The surface this nanobody covers on its target, a plasmid stabilization protein from Aquimarina, is a patch of strands and loops bordered by helices, where exposed aromatic rings lie among positively charged side chains.

Target sequence: MVLKTALQFAKDFKSIKDVSLRHKVKHVLESLKTAKSVNDVPHFKKINGNDKAYKMGIGFYYLVGIITSEQEITLMRLLHRDQVLQVIKNT

Starting nanobody: EVQLLESGGGLVQPGGSLRLSCAASGRISSDDIMAWFRQAPGKERELVSEIASFGDTRYADSVKGRFTISRDNSKNTLYLQMNSLKPEDTAVYYCNAFVVEGLRGIFYWGQGTLVTVSS

Predicted starting complex, target first:
Amino acid sequence: MVLKTALQFAKDFKSIKDVSLRHKVKHVLESLKTAKSVNDVPHFKKINGNDKAYKMGIGFYYLVGIITSEQEITLMRLLHRDQVLQVIKNT
Amino acid sequence: EVQLLESGGGLVQPGGSLRLSCAASGRISSDDIMAWFRQAPGKERELVSEIASFGDTRYADSVKGRFTISRDNSKNTLYLQMNSLKPEDTAVYYCNAFVVEGLRGIFYWGQGTLVTVSS
Repeated sequence: MVLKTALQFAKDFKSIKDVSLRHKVKHVLESLKTAKSVNDVPHFKKINGNDKAYKMGIGFYYLVGIITSEQEITLMRLLHRDQVLQVIKNT
Repeated sequence: EVQLLESGGGLVQPGGSLRLSCAASGRISSDDIMAWFRQAPGKERELVSEIASFGDTRYADSVKGRFTISRDNSKNTLYLQMNSLKPEDTAVYYCNAFVVEGLRGIFYWGQGTLVTVSS
């Protein structure tokens, strides 16, 4: 798949100090690049209430992405569990 | 939509061991965060341990080195191995799951299982 990153995702990723977590995120990004579709990536799940949004748990964080075309995903956010709850409540 | 059923509580002497289990049913996955909380009489419910995706764990300082959280995703079961038990560990232990459903983060709770550590 074609992998793009939003500016906010890059800021989110840069703010993570945990080396092990950063390593796990990088491995997930590589899996997305080599996958034929989002459905081929383990644990990457559609978010109900949005037909293009997907999430994946990585440690205590969630990776949030948008399918922008059939073979293209844009990574939007990398959020702590508490931030995911805030985002859901504010929408 | 998620049900959590704890078991394995009981009476044990100081220095003893117990293993708690939590059977989860419904829409739960390996990327959901699971945890053990406890509530002693007259105290607020407190986090004991949690386990997240990729096996990342956290422990309360009071239980580090004595308690081990684990989960078996094939059985949808959460465990807490409690060693070197102290009277201060006496509490009702609750299983907890944090699940993102649609645009909501939802906490699910079990009924609790009593652990009594007494000589």

Numbering runs sequentially along each chain, without an antibody scheme. At the start, binder Asp31 in CDR1 pairs with target Lys55, while Glu50 and Asp56 in CDR2 pair with target Arg81 and Lys24, respectively. Phe98 and Val100 in CDR3 cover target Tyr62.

All structures and binding effects here are computed, and experiments might show otherwise. Each variant changes the best nanobody so far, called the template, and is compared with it. Changes carry forward only when a variant becomes the template.

## Variant 1

Problem: In CDR3, Gly102 grazes target Ile47 and Asn48, and Gly105 grazes target Leu85 and Ile88. What does G102A+G105L do?

Solution: The variant is predicted to bind worse, and its placement is uncertain. The loop may need the flexibility or small size of one or both glycines.

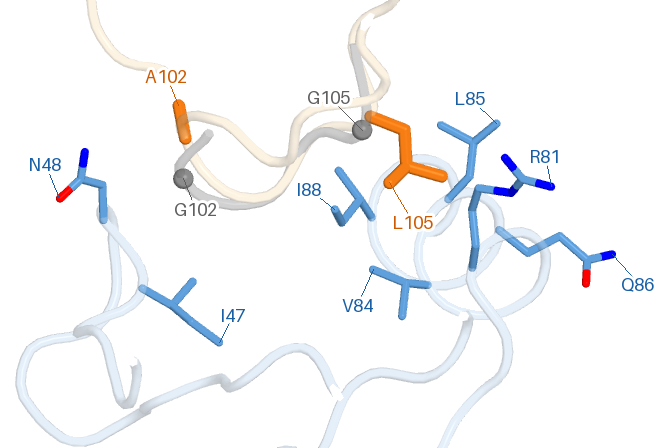
G102A+G105L laid onto the template's pose near target Ile47, Asn48 and Leu85, with old side chains gray, new ones orange and target residues blue. The close-ups each come from a single predicted structure, whose polar contacts are dashed; some don't hold up in repeat predictions, and the text doesn't count them.

## Variant 2

Problem: Ser53 in CDR2 hydrogen-bonds to the backbone of target Gly57, and Phe98 rests against target Tyr62 and Arg81. How does S53N+F98I fare?

Solution: The pair is expected to reduce affinity. No reliable binding geometry emerges. Asparagine may fit poorly against the backbone, or isoleucine may cover less surface than the ring.

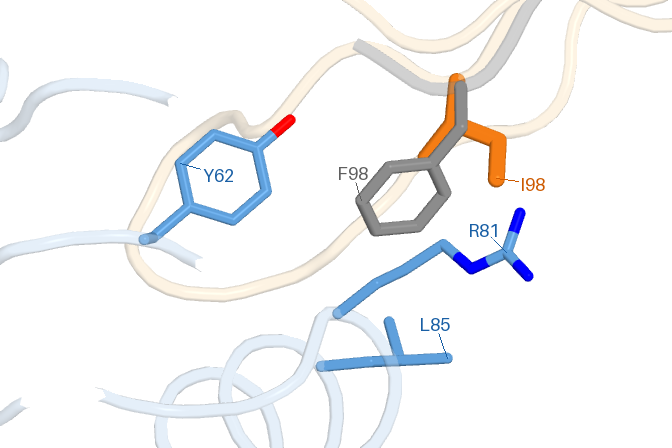
F98I laid onto the template's pose beside target Tyr62 and Arg81.

## Variant 3

Problem: Ser30 in CDR1 hydrogen-bonds to target His43, while Thr57 in CDR2 has no steady contact. What follows from S30F+T57M?

Solution: This variant is predicted to bind far better and becomes the template. Phe30 lies against target His43, Met57 brushes target Phe60, and binder Asp31 gains packing with target Tyr62. Ring-to-ring contact plausibly helps, though neither change is tested alone.

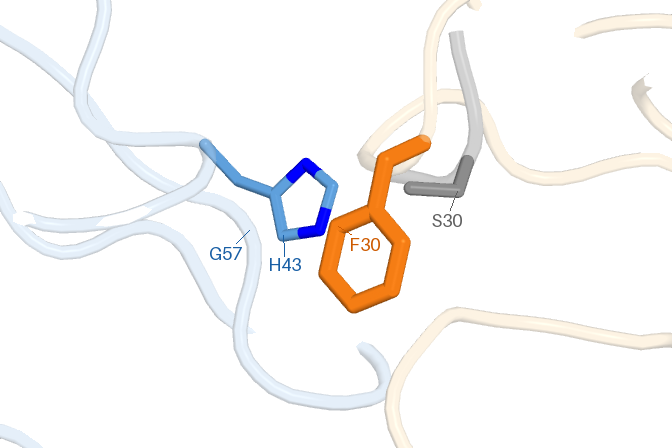
S30F beside target His43 and Gly57.

## Variant 4

Problem: Ser53 hydrogen-bonds to the target backbone at Gly57 and Gly59. Asp56 forms a salt bridge with target Lys24 and touches Gly59 and Phe60. What does S53I+D56G do?

Solution: Binding is predicted to be much weaker. The complex is too uncertain to inspect, but losing the hydroxyl and carboxylate probably removes polar anchors from CDR2.

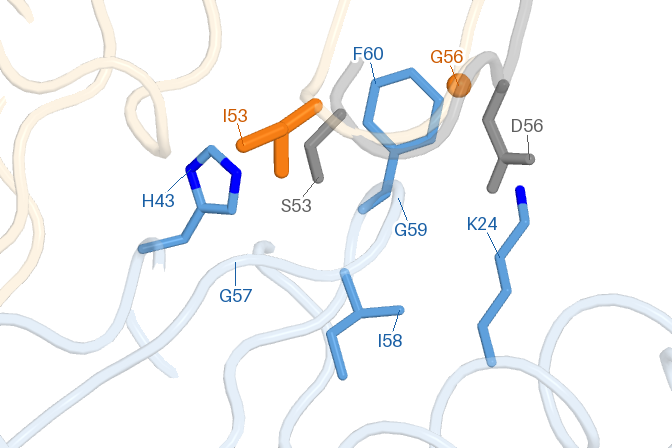
S53I+D56G near target Lys24, Gly57, Gly59 and Phe60.

## Variant 5

Problem: Asp31 pairs with target Lys55, Phe98 meets target Tyr62 and Arg81, and Gly105 skims target Val84 and Leu85. How does D31G+F98L+G105S compare?

Solution: The combination is computed to be highly unfavorable, with no dependable placement. Losing the salt bridge, the ring or glycine's flexibility could each contribute.

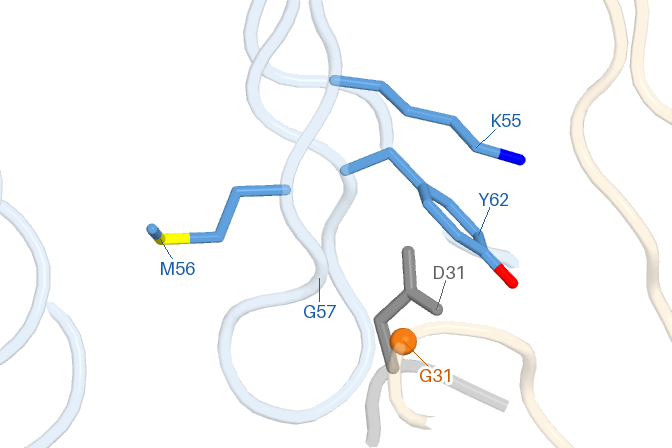
D31G beside target Lys55, Gly57 and Tyr62.

## Variant 6

Problem: Phe54 in CDR2 nestles against target Lys24, Met56 and Ile58, and Phe98 against target Tyr62 and Arg81. What comes of F54L+F98W?

Solution: The variant is predicted to bind worse. The nanobody shifts, bringing Leu54 to target His43 and extending Trp98's contacts to target Leu79 and His80. New salt bridges form, but binder Phe30 loses target His43. The resized side chains may not suit the original arrangement.

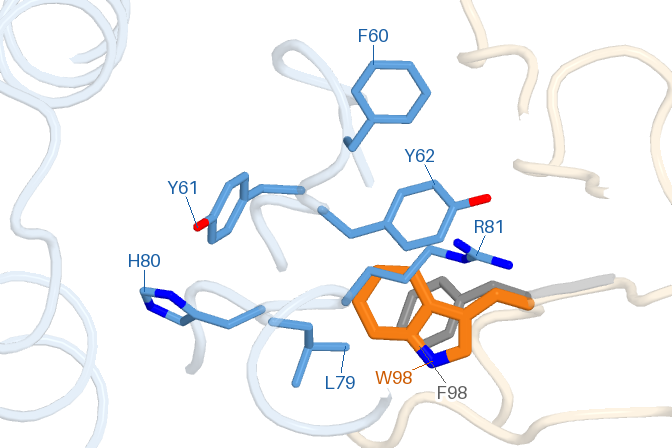
F98W near target Tyr62, Leu79, His80 and Arg81, with the template laid onto the new pose.

## Variant 7

Problem: In CDR3, Arg104 leans on target Ile88, and Gly105 skims target Val84 and Leu85. What is the effect of R104K+G105E?

Solution: It is expected to reduce affinity sharply. Glu105 reaches target Leu85, but Lys104 has no steady partner and binder Leu103 loses target Val64. A carboxylate may be poorly suited to this nonpolar patch.

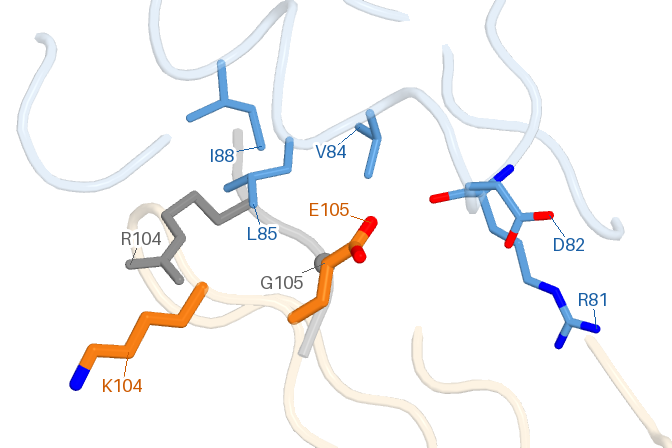
R104K+G105E near target Val84, Leu85 and Ile88.

## Variant 8

Problem: Asp31 bridges to target Lys55, and Phe98 covers target Tyr62 and Arg81. How does D31T+F98W fare?

Solution: Much weaker binding is predicted. Thr31 touches target His43 and Gly57, and Trp98 adds target Val84 and Gln86. The extra packing may not repay the lost salt bridge, or tryptophan may itself be too bulky.

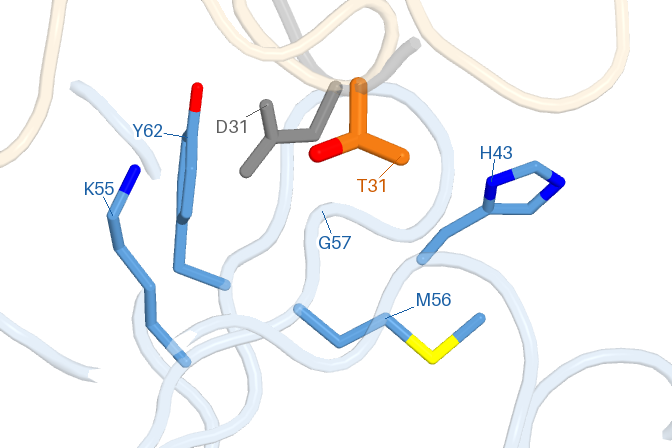
D31T beside target His43, Lys55 and Gly57.

## Variant 9

Problem: Ser53 bonds to the target backbone, Asp56 pairs with target Lys24, and Gly105 lightly touches target Val84 and Leu85. What does S53T+D56T+G105V do?

Solution: The variant is predicted to bind far worse, and its position is unresolved. Thr56 cannot form the salt bridge, and all three new side chains branch near the backbone, which may strain the loops.

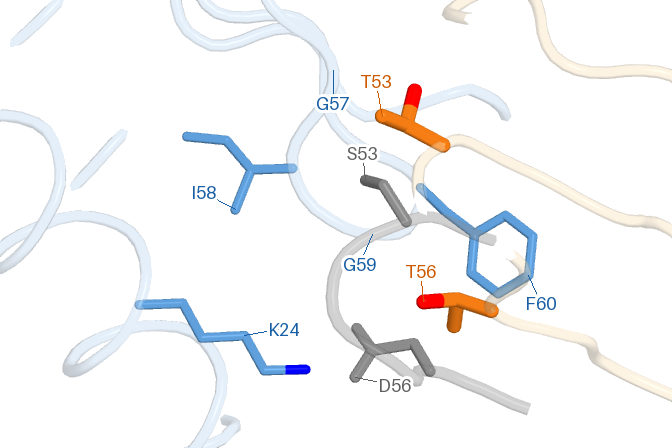
S53T+D56T near target Lys24, Gly57 and Gly59.

## Variant 10

Problem: Phe30 touches target His43, Arg58 in CDR2 lies on target Phe60 near the like-charged Arg81, and Leu103 contacts target Ile47, Val64 and Ile88. What follows from F30W+R58K+L103T?

Solution: Predicted affinity is about the same, so the template stays. Trp30 adds target Met56 and Lys58 keeps target Phe60, but Thr103 loses steady contact and binder Asp31 loses target Tyr62. Gains, perhaps including less charge repulsion, may offset losses.

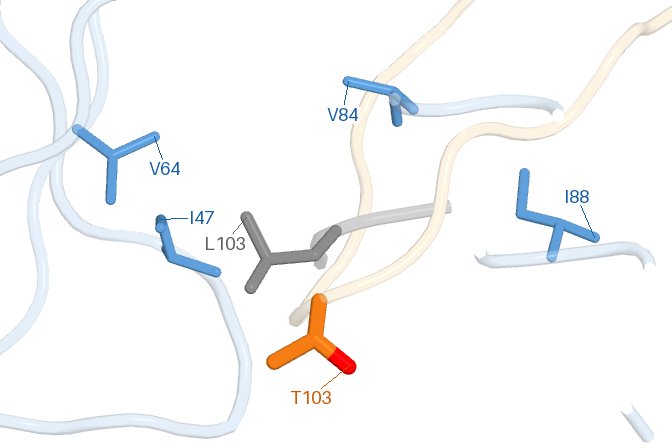
L103T near target Ile47, Val64 and Ile88.

## Variant 11

Problem: Asp56 pairs with target Lys24, and Gly105 grazes target Val84 and Leu85. How does D56L+G105L compare?

Solution: The two leucines are computed to be strongly unfavorable. Their contacts cannot be assigned reliably. Lost charge pairing at 56 and crowding at 105 are both plausible causes.

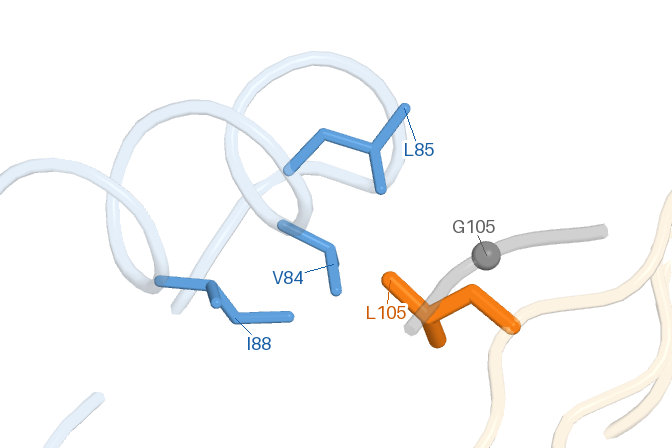
G105L laid onto the template's pose near target Val84, Leu85 and Ile88.

## Variant 12

Problem: Phe54 contacts target Lys24, Met56 and Ile58, while Val100 contacts target Lys55 and Tyr62. What does F54M+V100Y do?

Solution: The pair is expected to enhance affinity, and this variant becomes the template. Met54 keeps target Lys24 and Ile58 but loses Met56. Tyr100 retains valine's partners and adds target Val84, so its longer reach may be what helps, though the two effects are not separated.

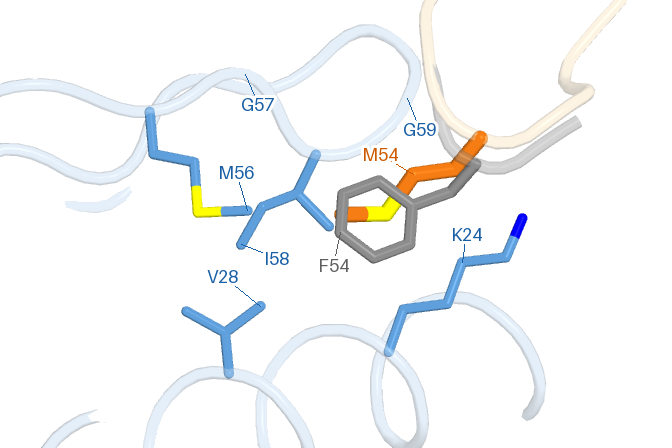
F54M beside target Lys24, Met56 and Ile58.

## Variant 13

Problem: Phe98 now touches target Tyr62, Arg81 and Val84, and Gly105 shares a backbone hydrogen bond with target Leu85. What comes of F98Y+G105S?

Solution: The variant is predicted to bind far more weakly, with no trustworthy geometry. Each change adds a hydroxyl, for which either site may lack room or a partner.

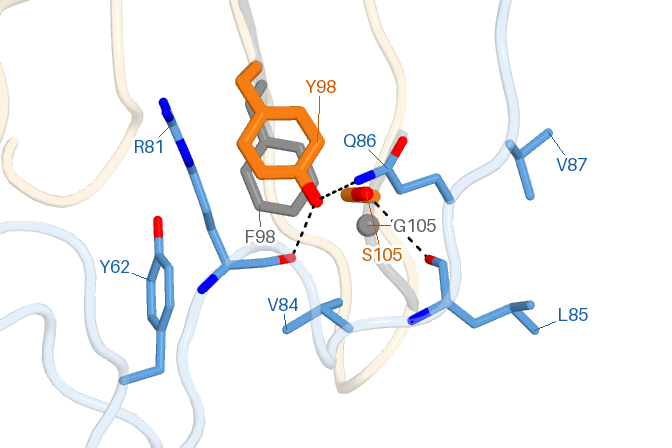
F98Y+G105S near target Tyr62, Arg81, Val84 and Leu85.

## Variant 14

Problem: Met54 rests on target Lys24 and Ile58, and Gly105 bonds to the backbone of target Leu85. How does M54F+G105S fare?

Solution: A large reduction in affinity is expected. Phe54 regains target Met56 but lacks the backbone hydrogen bond Met54 makes to target Lys24. Ser105 loses the bond to target Leu85 and only skims that loop, suggesting that glycine allows a closer approach.

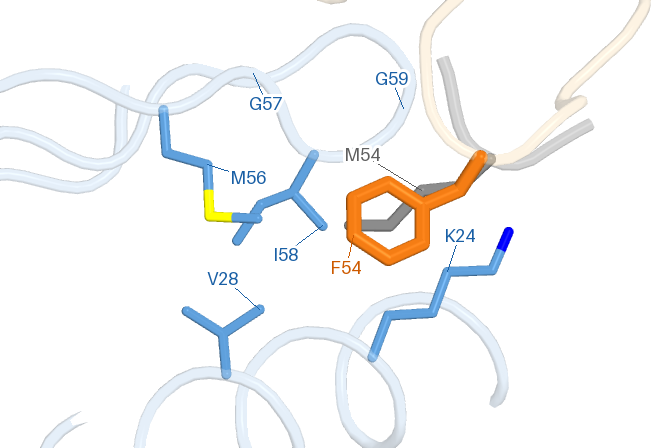
M54F beside target Lys24, Met56 and Ile58.

## Variant 15

Problem: Met54 touches target Lys24 and Ile58, while Glu101 in CDR3 has no steady target partner. What is the effect of M54F+E101G?

Solution: It is computed to be very unfavorable. Phe54 adds target Met56, Gly101 still lacks a partner, and binder Trp109 gains a hydrogen bond to target Thr91. These contacts do not explain the result.

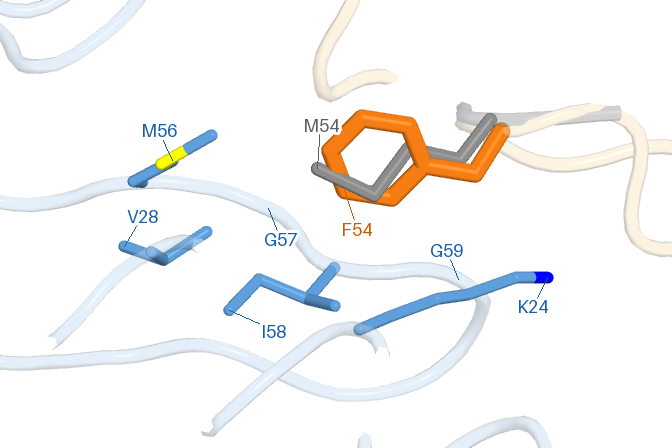
M54F near target Lys24, Val28, Met56 and Ile58.

## Variant 16

Problem: Asp31 pairs with target Lys55 and hydrogen-bonds to Gly57 and Tyr62, while Gly105 bonds to target Leu85. What does D31E+G105D do?

Solution: Weaker binding is predicted. Glu31 bridges to both target Lys45 and Lys55 but loses the Gly57 bond, and Asp105 has no steady contact. Although binder Phe98 and Phe107 gain target Leu85, the lost hydrogen bonds may matter more.

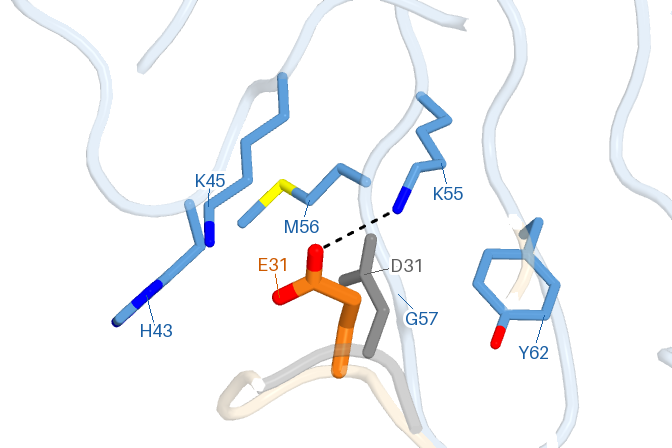
D31E beside target Lys45, Lys55, Gly57 and Tyr62.

## Variant 17

Problem: Phe98 and Tyr100 both touch target Tyr62 and Val84, and reach target Arg81 and Lys55, respectively. How does F98L+Y100V compare?

Solution: The variant is predicted to bind much worse. Neither new residue reaches target Val84, and Leu98 trades packing against target Tyr62 for a backbone hydrogen bond. The smaller side chains probably cover this patch less well.

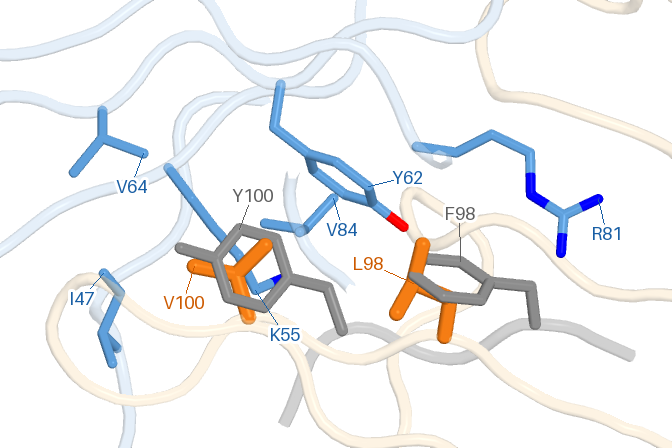
F98L+Y100V near target Lys55, Tyr62, Arg81 and Val84.

## Variant 18

Problem: Ala52 in CDR2 sits against target Gly59 and Phe60, and Tyr100 against target Lys55, Tyr62 and Val84. What follows from A52N+Y100A?

Solution: These changes are expected to reduce affinity greatly, and no clear binding mode emerges. Asparagine may crowd the target loop, while alanine may leave a gap in place of the ring.

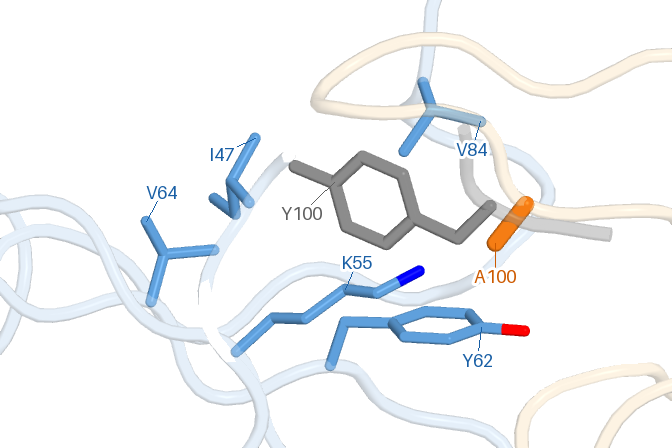
Y100A beside target Lys55, Tyr62 and Val84.

## Variant 19

Problem: Met54 contacts target Lys24 and Ile58. In CDR3, Leu103 now only brushes target Ile47, and Phe107 rests on target Gln86. What does M54F+L103Y+F107Y do?

Solution: The variant is predicted to bind more tightly and becomes the template. Phe54 regains target Met56, and Tyr103 lies against target Ile47 and Ala53. Tyr107 adds target Ile88 and pairs backbone to backbone with target Val87 and Lys89. This strand-like pairing may secure CDR3, although no change is isolated.

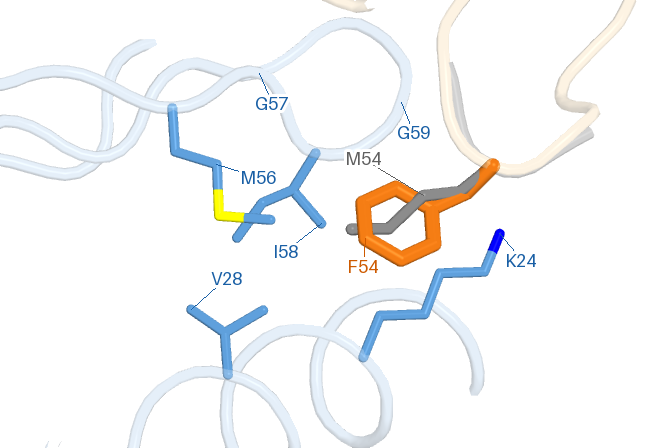
M54F among target Lys24, Met56 and Ile58.

## The best design

Variant 19 is the best overall and is predicted to bind far better than the start. It carries S30F+T57M+V100Y+L103Y+F107Y, with position 54 back to phenylalanine.

Final nanobody: EVQLLESGGGLVQPGGSLRLSCAASGRISFDDIMAWFRQAPGKERELVSEIASFGDMRYADSVKGRFTISRDNSKNTLYLQMNSLKPEDTAVYYCNAFVYEGYRGIYYWGQGTLVTVSS

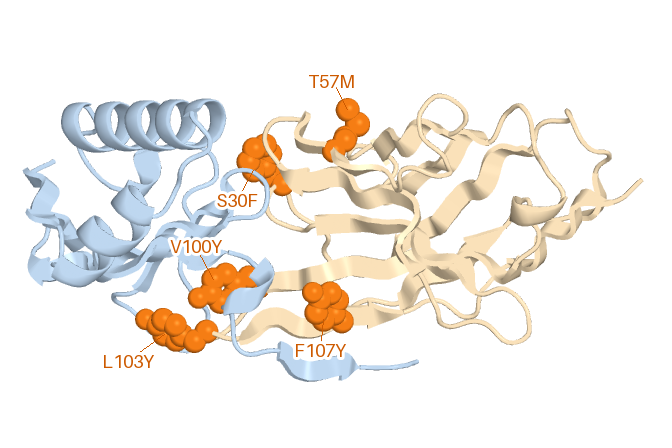
The final complex, with the target pale blue, the binder pale orange and side chains that differ from the start as orange spheres.

## What this target wants

Because the changes come in groups, preferences at single positions are inferences. The predictions favor acidic residues facing the target's positive charges: binder Asp31 at target Lys55, Asp56 at target Lys24, and the never-varied Glu50 at target Arg81. Small binder residues, Ala52 and Ser53, suit the target surface from Gly57 to Phe60.

Around these anchors, the predictions favor aromatic rings: Phe30 on target His43, Phe98 and Tyr100 over target Tyr62 and Val84, Tyr103 at target Ile47, and Tyr107 along the target's C-terminal strand. Binder position 54 accepts phenylalanine or methionine, depending on the accompanying changes.

The predictions argue against replacing binder Asp31, Ser53, Asp56 or Phe98, even with similar residues. They also favor keeping Gly105, whose backbone pairs with target Leu85 and Val87: every variant that puts a side chain there is predicted to bind worse.